Designing a Minibinder for a t-SNARE Coiled-Coil Surface

How does a small protein grip a long, greasy strip on the side of a set of helices? The target, a t-SNARE coiled-coil homology domain-containing protein, offers a site made mostly of leucine, isoleucine, valine and alanine, with a few charged and polar groups among them. A binder has to shield the hydrocarbon from water while leaving those groups either solvated or partnered.

Target sequence: MAELQLQMLLEEKIPSGKRALIESDQNLAQVTDFCEDNYIQATDKRKALEETKAHTTQPLASAAYQINALANKVLHLLDIQASQLRRMESSINHLSQTVDIHKEKVARRKIGILTTNKNTSRTHKIIATCKYGAPCKVYSKTF

Starting binder sequence: NLLKQFIQFASQILRRSDNPAAKRLDRRIRRTAAARDDDDDDEEVVQLAISFMLELVDIFEEDA

The predicted pose of the binder on its target:
């Protein structure tokens, strides 16, 4: 169900991914501040740098994972929208083909000579005839 | 490199949108990438990518 998937993406999955990314950013900032202070106070700068690498590896990997996860959710959203547009295009093409077939049938019947100036065949619908002040029923015609 | 991967992703996605905000963000991302060198701090690169990702998501949530 494409509409249910789209609803879940917009209402749950993407907002949840945004929160996770914000939390990863905050965690990374905290670890970075700690490591920066540790480096400033260190007597052995090379050892402090190695400790920084050890402390930041998981936060960096987590943030990269969350970026990738959210990117995949956005790609999924765009895929659903692209599929919806393709279905709309197919429906429009089918309708245009149906209209062209009707135009050809009208032209072949010769009666269409008088109606060729009515290229806006918006009056082609089944006409329900109603009398003054009387309720009327409109019957749909099935082809 | 994360920033390079993000630039490829962002450019692919933002170009699909006719939204002027999407075009402005694409330019900002490319300008930021061009201004940085390869020796930049990994956490700074990730923080920039996070910021750009959040803006990108906001744009496409509005379009949806």
């Amino acid at each position: 169900m494409a509409e249910l998937q789209l609803q879940m993406l917009l209402e749950e999955k993407i907002p949840s991914g945004k929160r996770a990314l914000i939390e990863s950013d905050q965690n990374l900032a905290q670890v970075t501040d700690f490591c920066e202070d540790n480096y400033i106070q260190a007597t052995d700068k090379r050892k402090a740098l190695e400790e920084t690498k050890a402390h930041t590896t998981q936060p960096l990997a987590s943030a990269a994972y969350q970026i990738n996860a959210l990117a995949n959710k956005v790609l999924h959203l765009l895929d659903i929208q692209a599929s919806q547009l393709r279905r709309m295009e197919s429906s429009i093409n089918h309708l245009s083909q149906t209209v062209d077939i009707h135009k050809e049938k009208v032209a072949r019947r010769k009666i269409g000579i008088l109606t060729t100036n009515k290229n806006t065949s918006r009056t082609h619908k089944i006409i329900a005839t109603c009398k003054y002040g009387a309720p009327c029923k409109v019957y749909s015609k099935t082809f | 490199n994360l920033l390079k991967q993000f630039i490829q992703f962002a450019s692919q996605i933002l170009r699909r949108s006719d939204n002027p905000a999407a075009k402005r963000l694409d330019r900002r991302i490319r300008r930021t990438a061009a201004a940085r060198d390869d020796d930049d701090d990994d956490e700074e690169v990730v923080q920039l990518a996070i910021s750009f990702m959040l803006e990108l998501v906001d744009i496409f949530e509005e379009d949806a």

The starting binder lays its third helix along the site, from Glu43 to Glu61, with Asp58 and Glu61 forming salt bridges to target Lys18. Its first helix adds Phe9 and Ile13. Each mutant is made from, and compared with, the best design so far, called the template. All structures and binding effects here are computed, not measured.

1. How does swapping binder Leu54 to Ile look for binding? Prediction: poor; binding deteriorates sharply. Leu54, on the third helix, rests against target Lys18, Leu21 and Ile22, whereas the mutant cannot be placed reliably on the target. Isoleucine is just as large and greasy but branches closer to the backbone, so this position seems sensitive to shape. Leu54 stays.

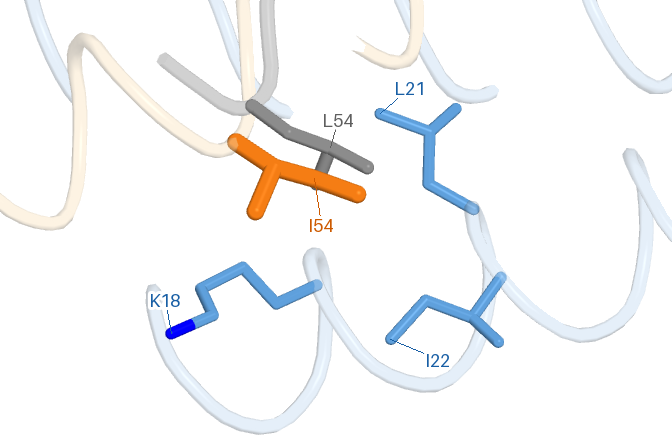
Leu54 to Ile, with the old side chain in gray, the new one in orange, and target Lys18, Leu21 and Ile22 in blue. Throughout, dashed lines are the polar contacts of just the one model drawn; only those that persist from model to model count as bonds in the text.

2. How should the Gln47 to Arg mutant rank against the template in binding? Prediction: above it. On the binder's third helix, Gln47 only grazes target Asp25, Leu28 and Ala29. Arginine packs against Asp25 and Ala29 and forms a salt bridge with Asp25. Its reach and positive charge probably turn a marginal contact into a useful one. Arg47 enters the template.

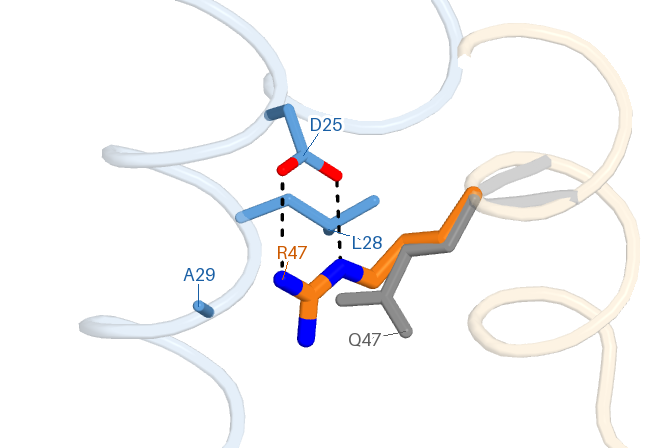
Gln47 to Arg beside target Asp25, Leu28 and Ala29.

3. Does Leu54 to Tyr cost us anything in binding? Prediction: yes, a great deal. The tyrosine still meets target Leu21 and Ile22 and adds a hydrogen bond to Asp25, but gives up leucine's contact with Lys18. Some contacts appear elsewhere, while binder Val46, Val57 and Glu61 lose their packing against target Leu28, Lys18 and Ile14, respectively. The bulky ring may disturb the seating of the whole helix. The template keeps Leu54.

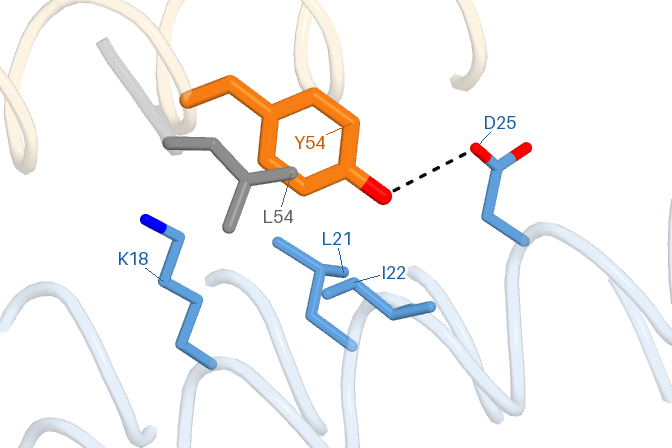
Leu54 to Tyr among target Lys18, Leu21, Ile22 and Asp25.

4. Which binds more strongly, the Phe6 to Asn mutant or the template? Prediction: the template, by far. Phe6, on the binder's first helix, only brushes target Ile67, yet with asparagine no dependable bound arrangement emerges. So light a contact does not explain the loss. The ring may support the binder's own fold in a way that a small polar amide cannot. Phe6 is retained.

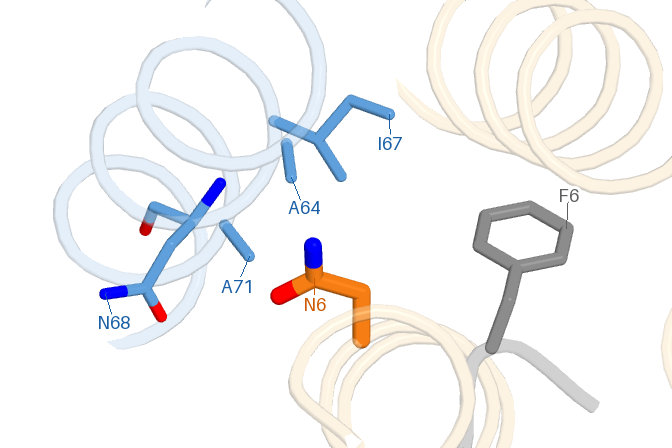
Phe6 to Asn near target Ala64, Ile67, Asn68 and Ala71.

5. Will the mutant with Arg47 to Lys and Phe60 to Lys bind worse? Prediction: yes, much worse. In the template's third helix, Arg47 pairs with target Asp25 and Phe60 covers target Leu78; the mutant's position on the target is uncertain. Lysine keeps the charge at 47 but lacks arginine's broad hydrogen-bonding group, and at 60 it brings a charge to a greasy patch. Either swap could be responsible, and neither is kept.

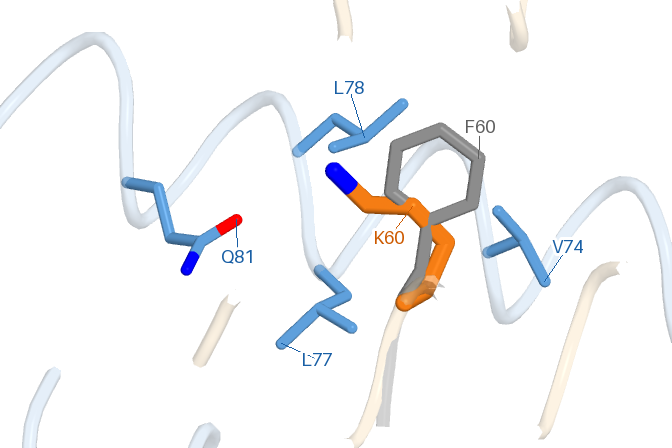
Phe60 to Lys, with the mutant laid onto the earlier design's pose, near target Val74, Leu77, Leu78 and Gln81.

6. How do Arg16 to Glu and Arg47 to Lys together look for binding? Prediction: poor, with a large drop. Binder Arg16, on the first helix, has no lasting target contact, while Arg47 holds the salt bridge to target Asp25. Again no trustworthy complex results. Suspicion falls on Lys47, shared with the previous mutant, but reversing the charge at 16 could do its own damage. Both arginines stay.

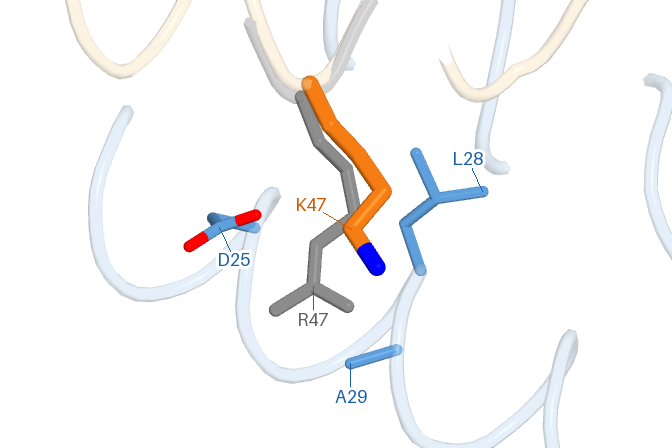
Arg47 to Lys beside target Asp25, Leu28 and Ala29.

7. Where should the mutant with Ile50 to Ala and Val57 to Ala rank in binding? Prediction: above the template. Both third-helix positions keep their target partners: Leu21, Asp25 and Ile67 for residue 50, and Lys18 and Leu70 for residue 57. Binder Met53 now also reaches target Ile67 and Val74, and binder Asp42 meets target Leu60. Smaller side chains may let the helix settle closer, and alanine favors helix formation more than either residue it replaces. The swaps share the credit and both join the template.

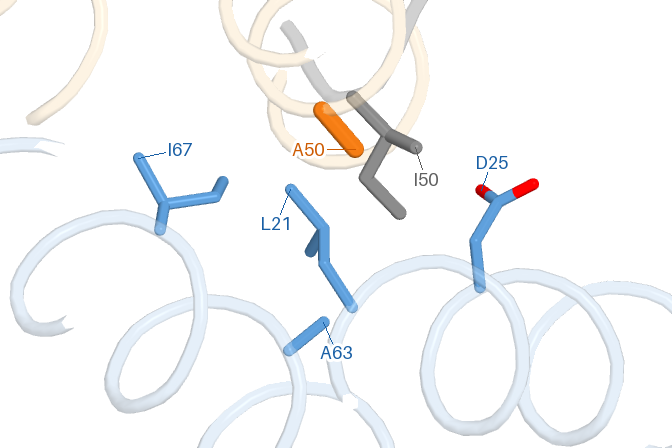
Ile50 to Ala among target Leu21, Asp25, Ala63 and Ile67.

8. Do Glu43 to Val and Glu61 to Leu cost any binding? Prediction: no cost; binding holds about steady. These residues lie at opposite ends of the binder's third helix. Glu43 hydrogen-bonds to target Thr56 and touches Leu60, while valine packs against Leu28, Thr32 and Leu60. At 61, leucine keeps target Ile14 and adds Leu10, but forfeits the salt bridge to Lys18. New nonpolar packing seems to offset the lost polar bonds. The template is unchanged.

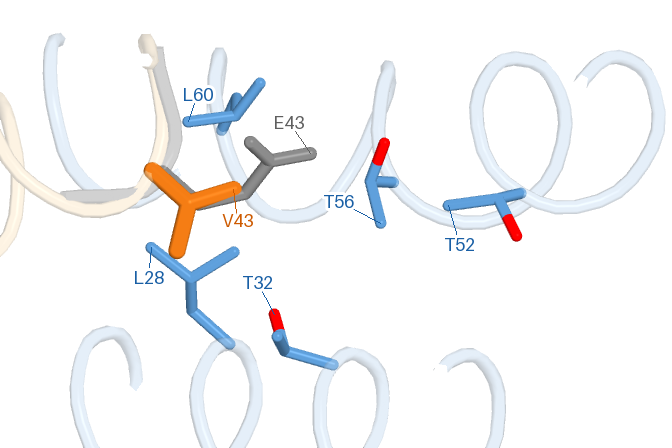
Glu43 to Val near target Leu28, Thr32, Thr56 and Leu60.

9. Which is the stronger binder, the template or the mutant with Glu43 to Val and Val45 to Thr? Prediction: neither; they look equivalent. Binder Val43 again trades target Thr56 for Leu28 and Thr32, and binder Ala50 loses touch with target Asp25. Residue 45, on the same helix, makes no persistent target contact as valine or threonine, which may be why a hydroxyl is tolerated there. Neither swap is adopted.

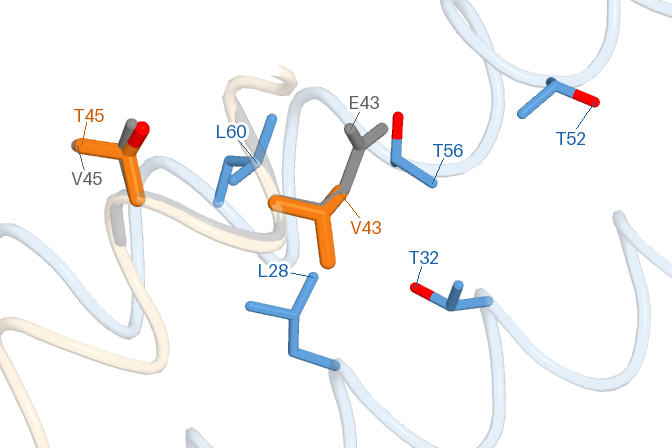
The Glu43 to Val and Val45 to Thr mutant, with target Leu28, Thr32, Thr56 and Leu60.

10. Is the mutant with Asp18 to Glu and Leu56 to Ala going to bind worse? Prediction: yes, worse. Binder residue 18 lies in a loop, without a stable target contact in either form. Leu56, on the third helix, leans on target Val74, and alanine loses that contact. Binder Arg16 gains target Leu78 and a salt bridge to Asp79, but binder Ile13 and Asp42 let go of target Leu78 and Leu60, respectively. Uncovering Val74 is the likelier cause, though the swaps are not separated. Both are dropped.

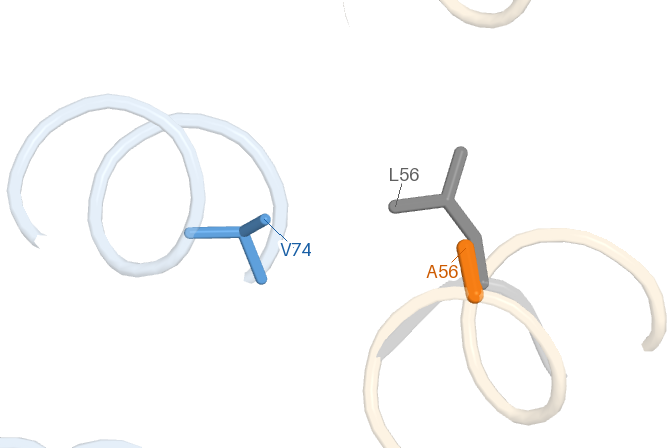
Leu56 to Ala beside target Val74.

11. How does Glu43 to Val look on its own? Prediction: unremarkable, with binding about unchanged. The hydrogen bond to target Thr56 gives way to packing against Leu28 and Thr32, with Leu60 retained. The binder shifts on the target, and its Ala50 leaves target Asp25. The exchange appears roughly even, so the template keeps Glu43.

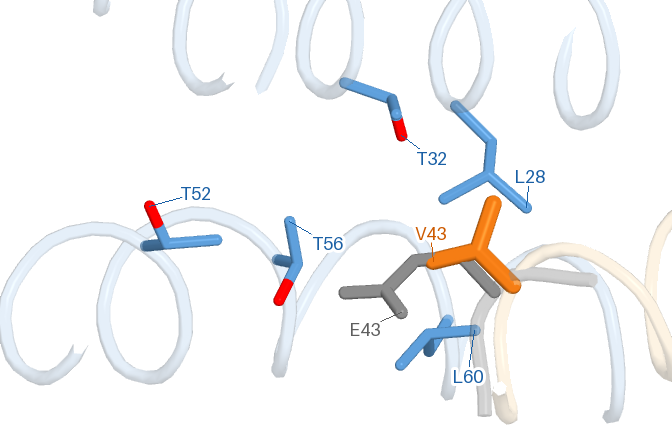
Glu43 to Val among target Leu28, Thr32, Thr52, Thr56 and Leu60.

12. How should Asp18 to Asn rank against the template in binding? Prediction: level with it. Neither the acid nor the similarly sized amide holds a contact with the target from this binder loop, so the charge probably matters little to the interface. Asp18 remains.

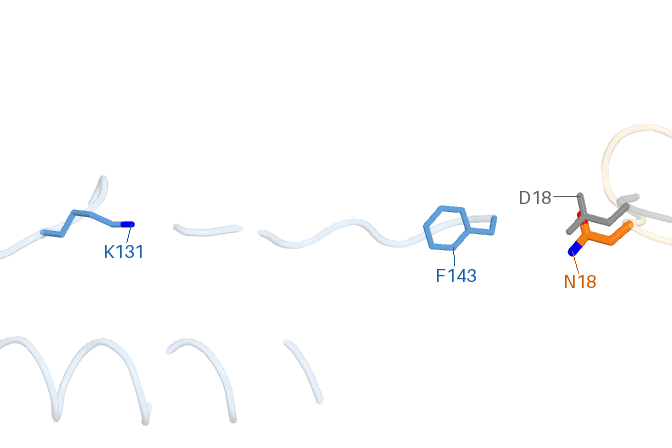
Asp18 to Asn, shown with target Lys131 and Phe143.

13. Does Met53 to Ala cost us any binding? Prediction: yes, the loss is large. From the middle of the binder's third helix, Met53 spreads across target Leu21, Ile67, Leu70, Ala71 and Val74. With alanine, the binder finds no convincing placement. A long, flexible side chain can mold itself to this nonpolar cluster, whereas a methyl group presumably leaves a hollow. Met53 stays.

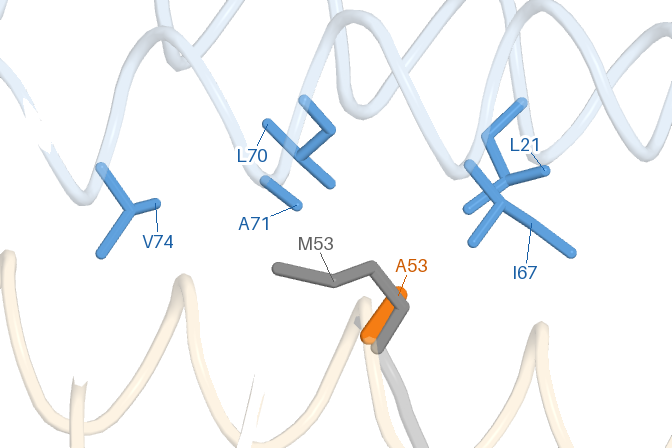
Met53 to Ala among target Leu21, Ile67, Leu70, Ala71 and Val74.

14. Rank Glu61 to Leu against the template: which binds more strongly? Prediction: neither; they are about equal. Both side chains touch target Ile14, but glutamate pairs with target Lys18 while leucine reaches target Leu10. As in mutant 8, added greasy contact seems to compensate for a lost salt bridge. Glu61 is kept.

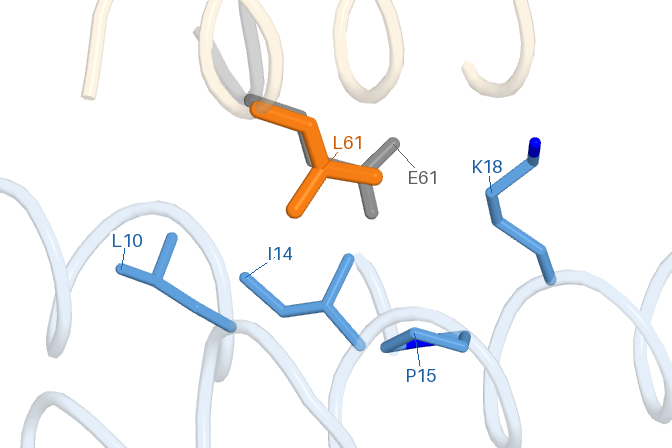
Glu61 to Leu near target Leu10, Ile14, Pro15 and Lys18.

15. Will the mutant with Ile13 to Tyr and Asp42 to Ile bind worse? Prediction: yes, far worse. Ile13, on the binder's first helix, sits against target Leu75 and Leu78, but tyrosine only skims Leu78. On the third helix, Ile42 makes less contact with target Leu60 than aspartate does, despite being greasier. Poor fit at either position could explain the decline, and both swaps are discarded.

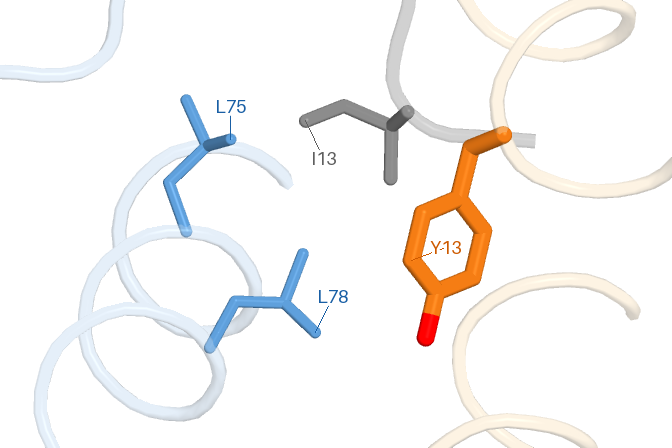
Ile13 to Tyr beside target Leu75 and Leu78.

16. How do Leu2 to Phe and Glu43 to Val together look for binding? Prediction: promising; binding improves. Leu2, on the binder's first helix, scarcely reaches target Ala64 and Ile67, whereas the larger phenylalanine packs against both. Val43 again exchanges target Thr56 for Leu28 and Thr32, and binder Val46 moves from target Leu28 to Ala63. Since Val43 alone is neutral, the gain probably comes from the ring covering more nonpolar surface, though the swaps may cooperate. Both are carried forward.

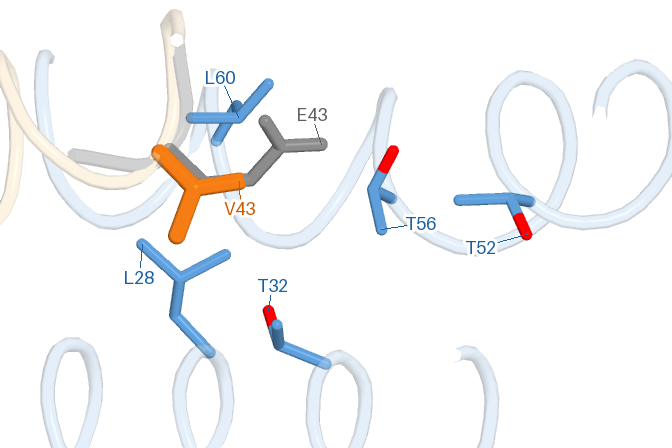
Glu43 to Val beside target Leu28, Thr32, Thr56 and Leu60.

Mutant 16 is the best design overall, with a confidently modelled interface and predicted binding far better than that of the starting binder. It carries Leu2 to Phe, Glu43 to Val, Gln47 to Arg, Ile50 to Ala and Val57 to Ala.

Final binder sequence: NFLKQFIQFASQILRRSDNPAAKRLDRRIRRTAAARDDDDDDVEVVRLAASFMLELADIFEEDA

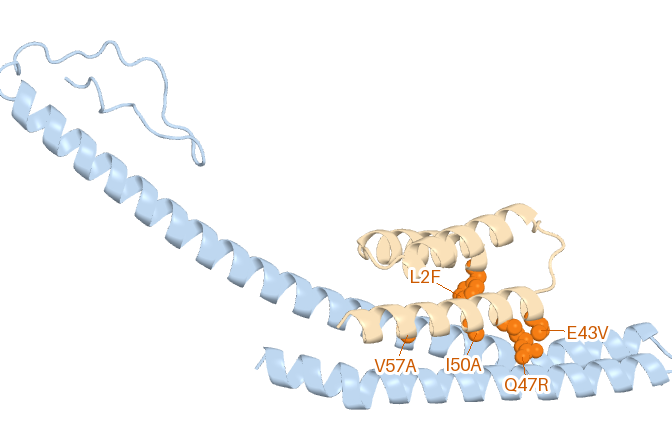
The final complex, with the target in pale blue, the binder in pale orange, and side chains that differ from the start as orange spheres.

What does this target want from a binder? The predictions favor a closely fitted nonpolar face on the third helix. At its center, Met53 fills the cluster around target Leu21, Ile67 and Leu70, and Leu54 lies against target Leu21 and Ile22, flanked by a pair of small alanines at 50 and 57. Binder Leu56 and Phe60 extend the cover to target Val74 and Leu78. From the first helix, phenylalanines at 2, 6 and 9, along with Ile13, cover the target from Ala64 to Leu78.

The favored design also partners the site's charges, with Arg47 facing target Asp25, and Asp58 and Glu61 facing target Lys18. Binder positions 43 and 61 accept either glutamate or the aliphatic residue tried. The predictions argue against changing the shape of Leu54, shortening Met53 or putting a small polar residue at 6. With less certainty, because the swaps come in pairs, they also disfavor lysine at 47 or 60, glutamate at 16, alanine at 56, tyrosine at 13 and isoleucine at 42.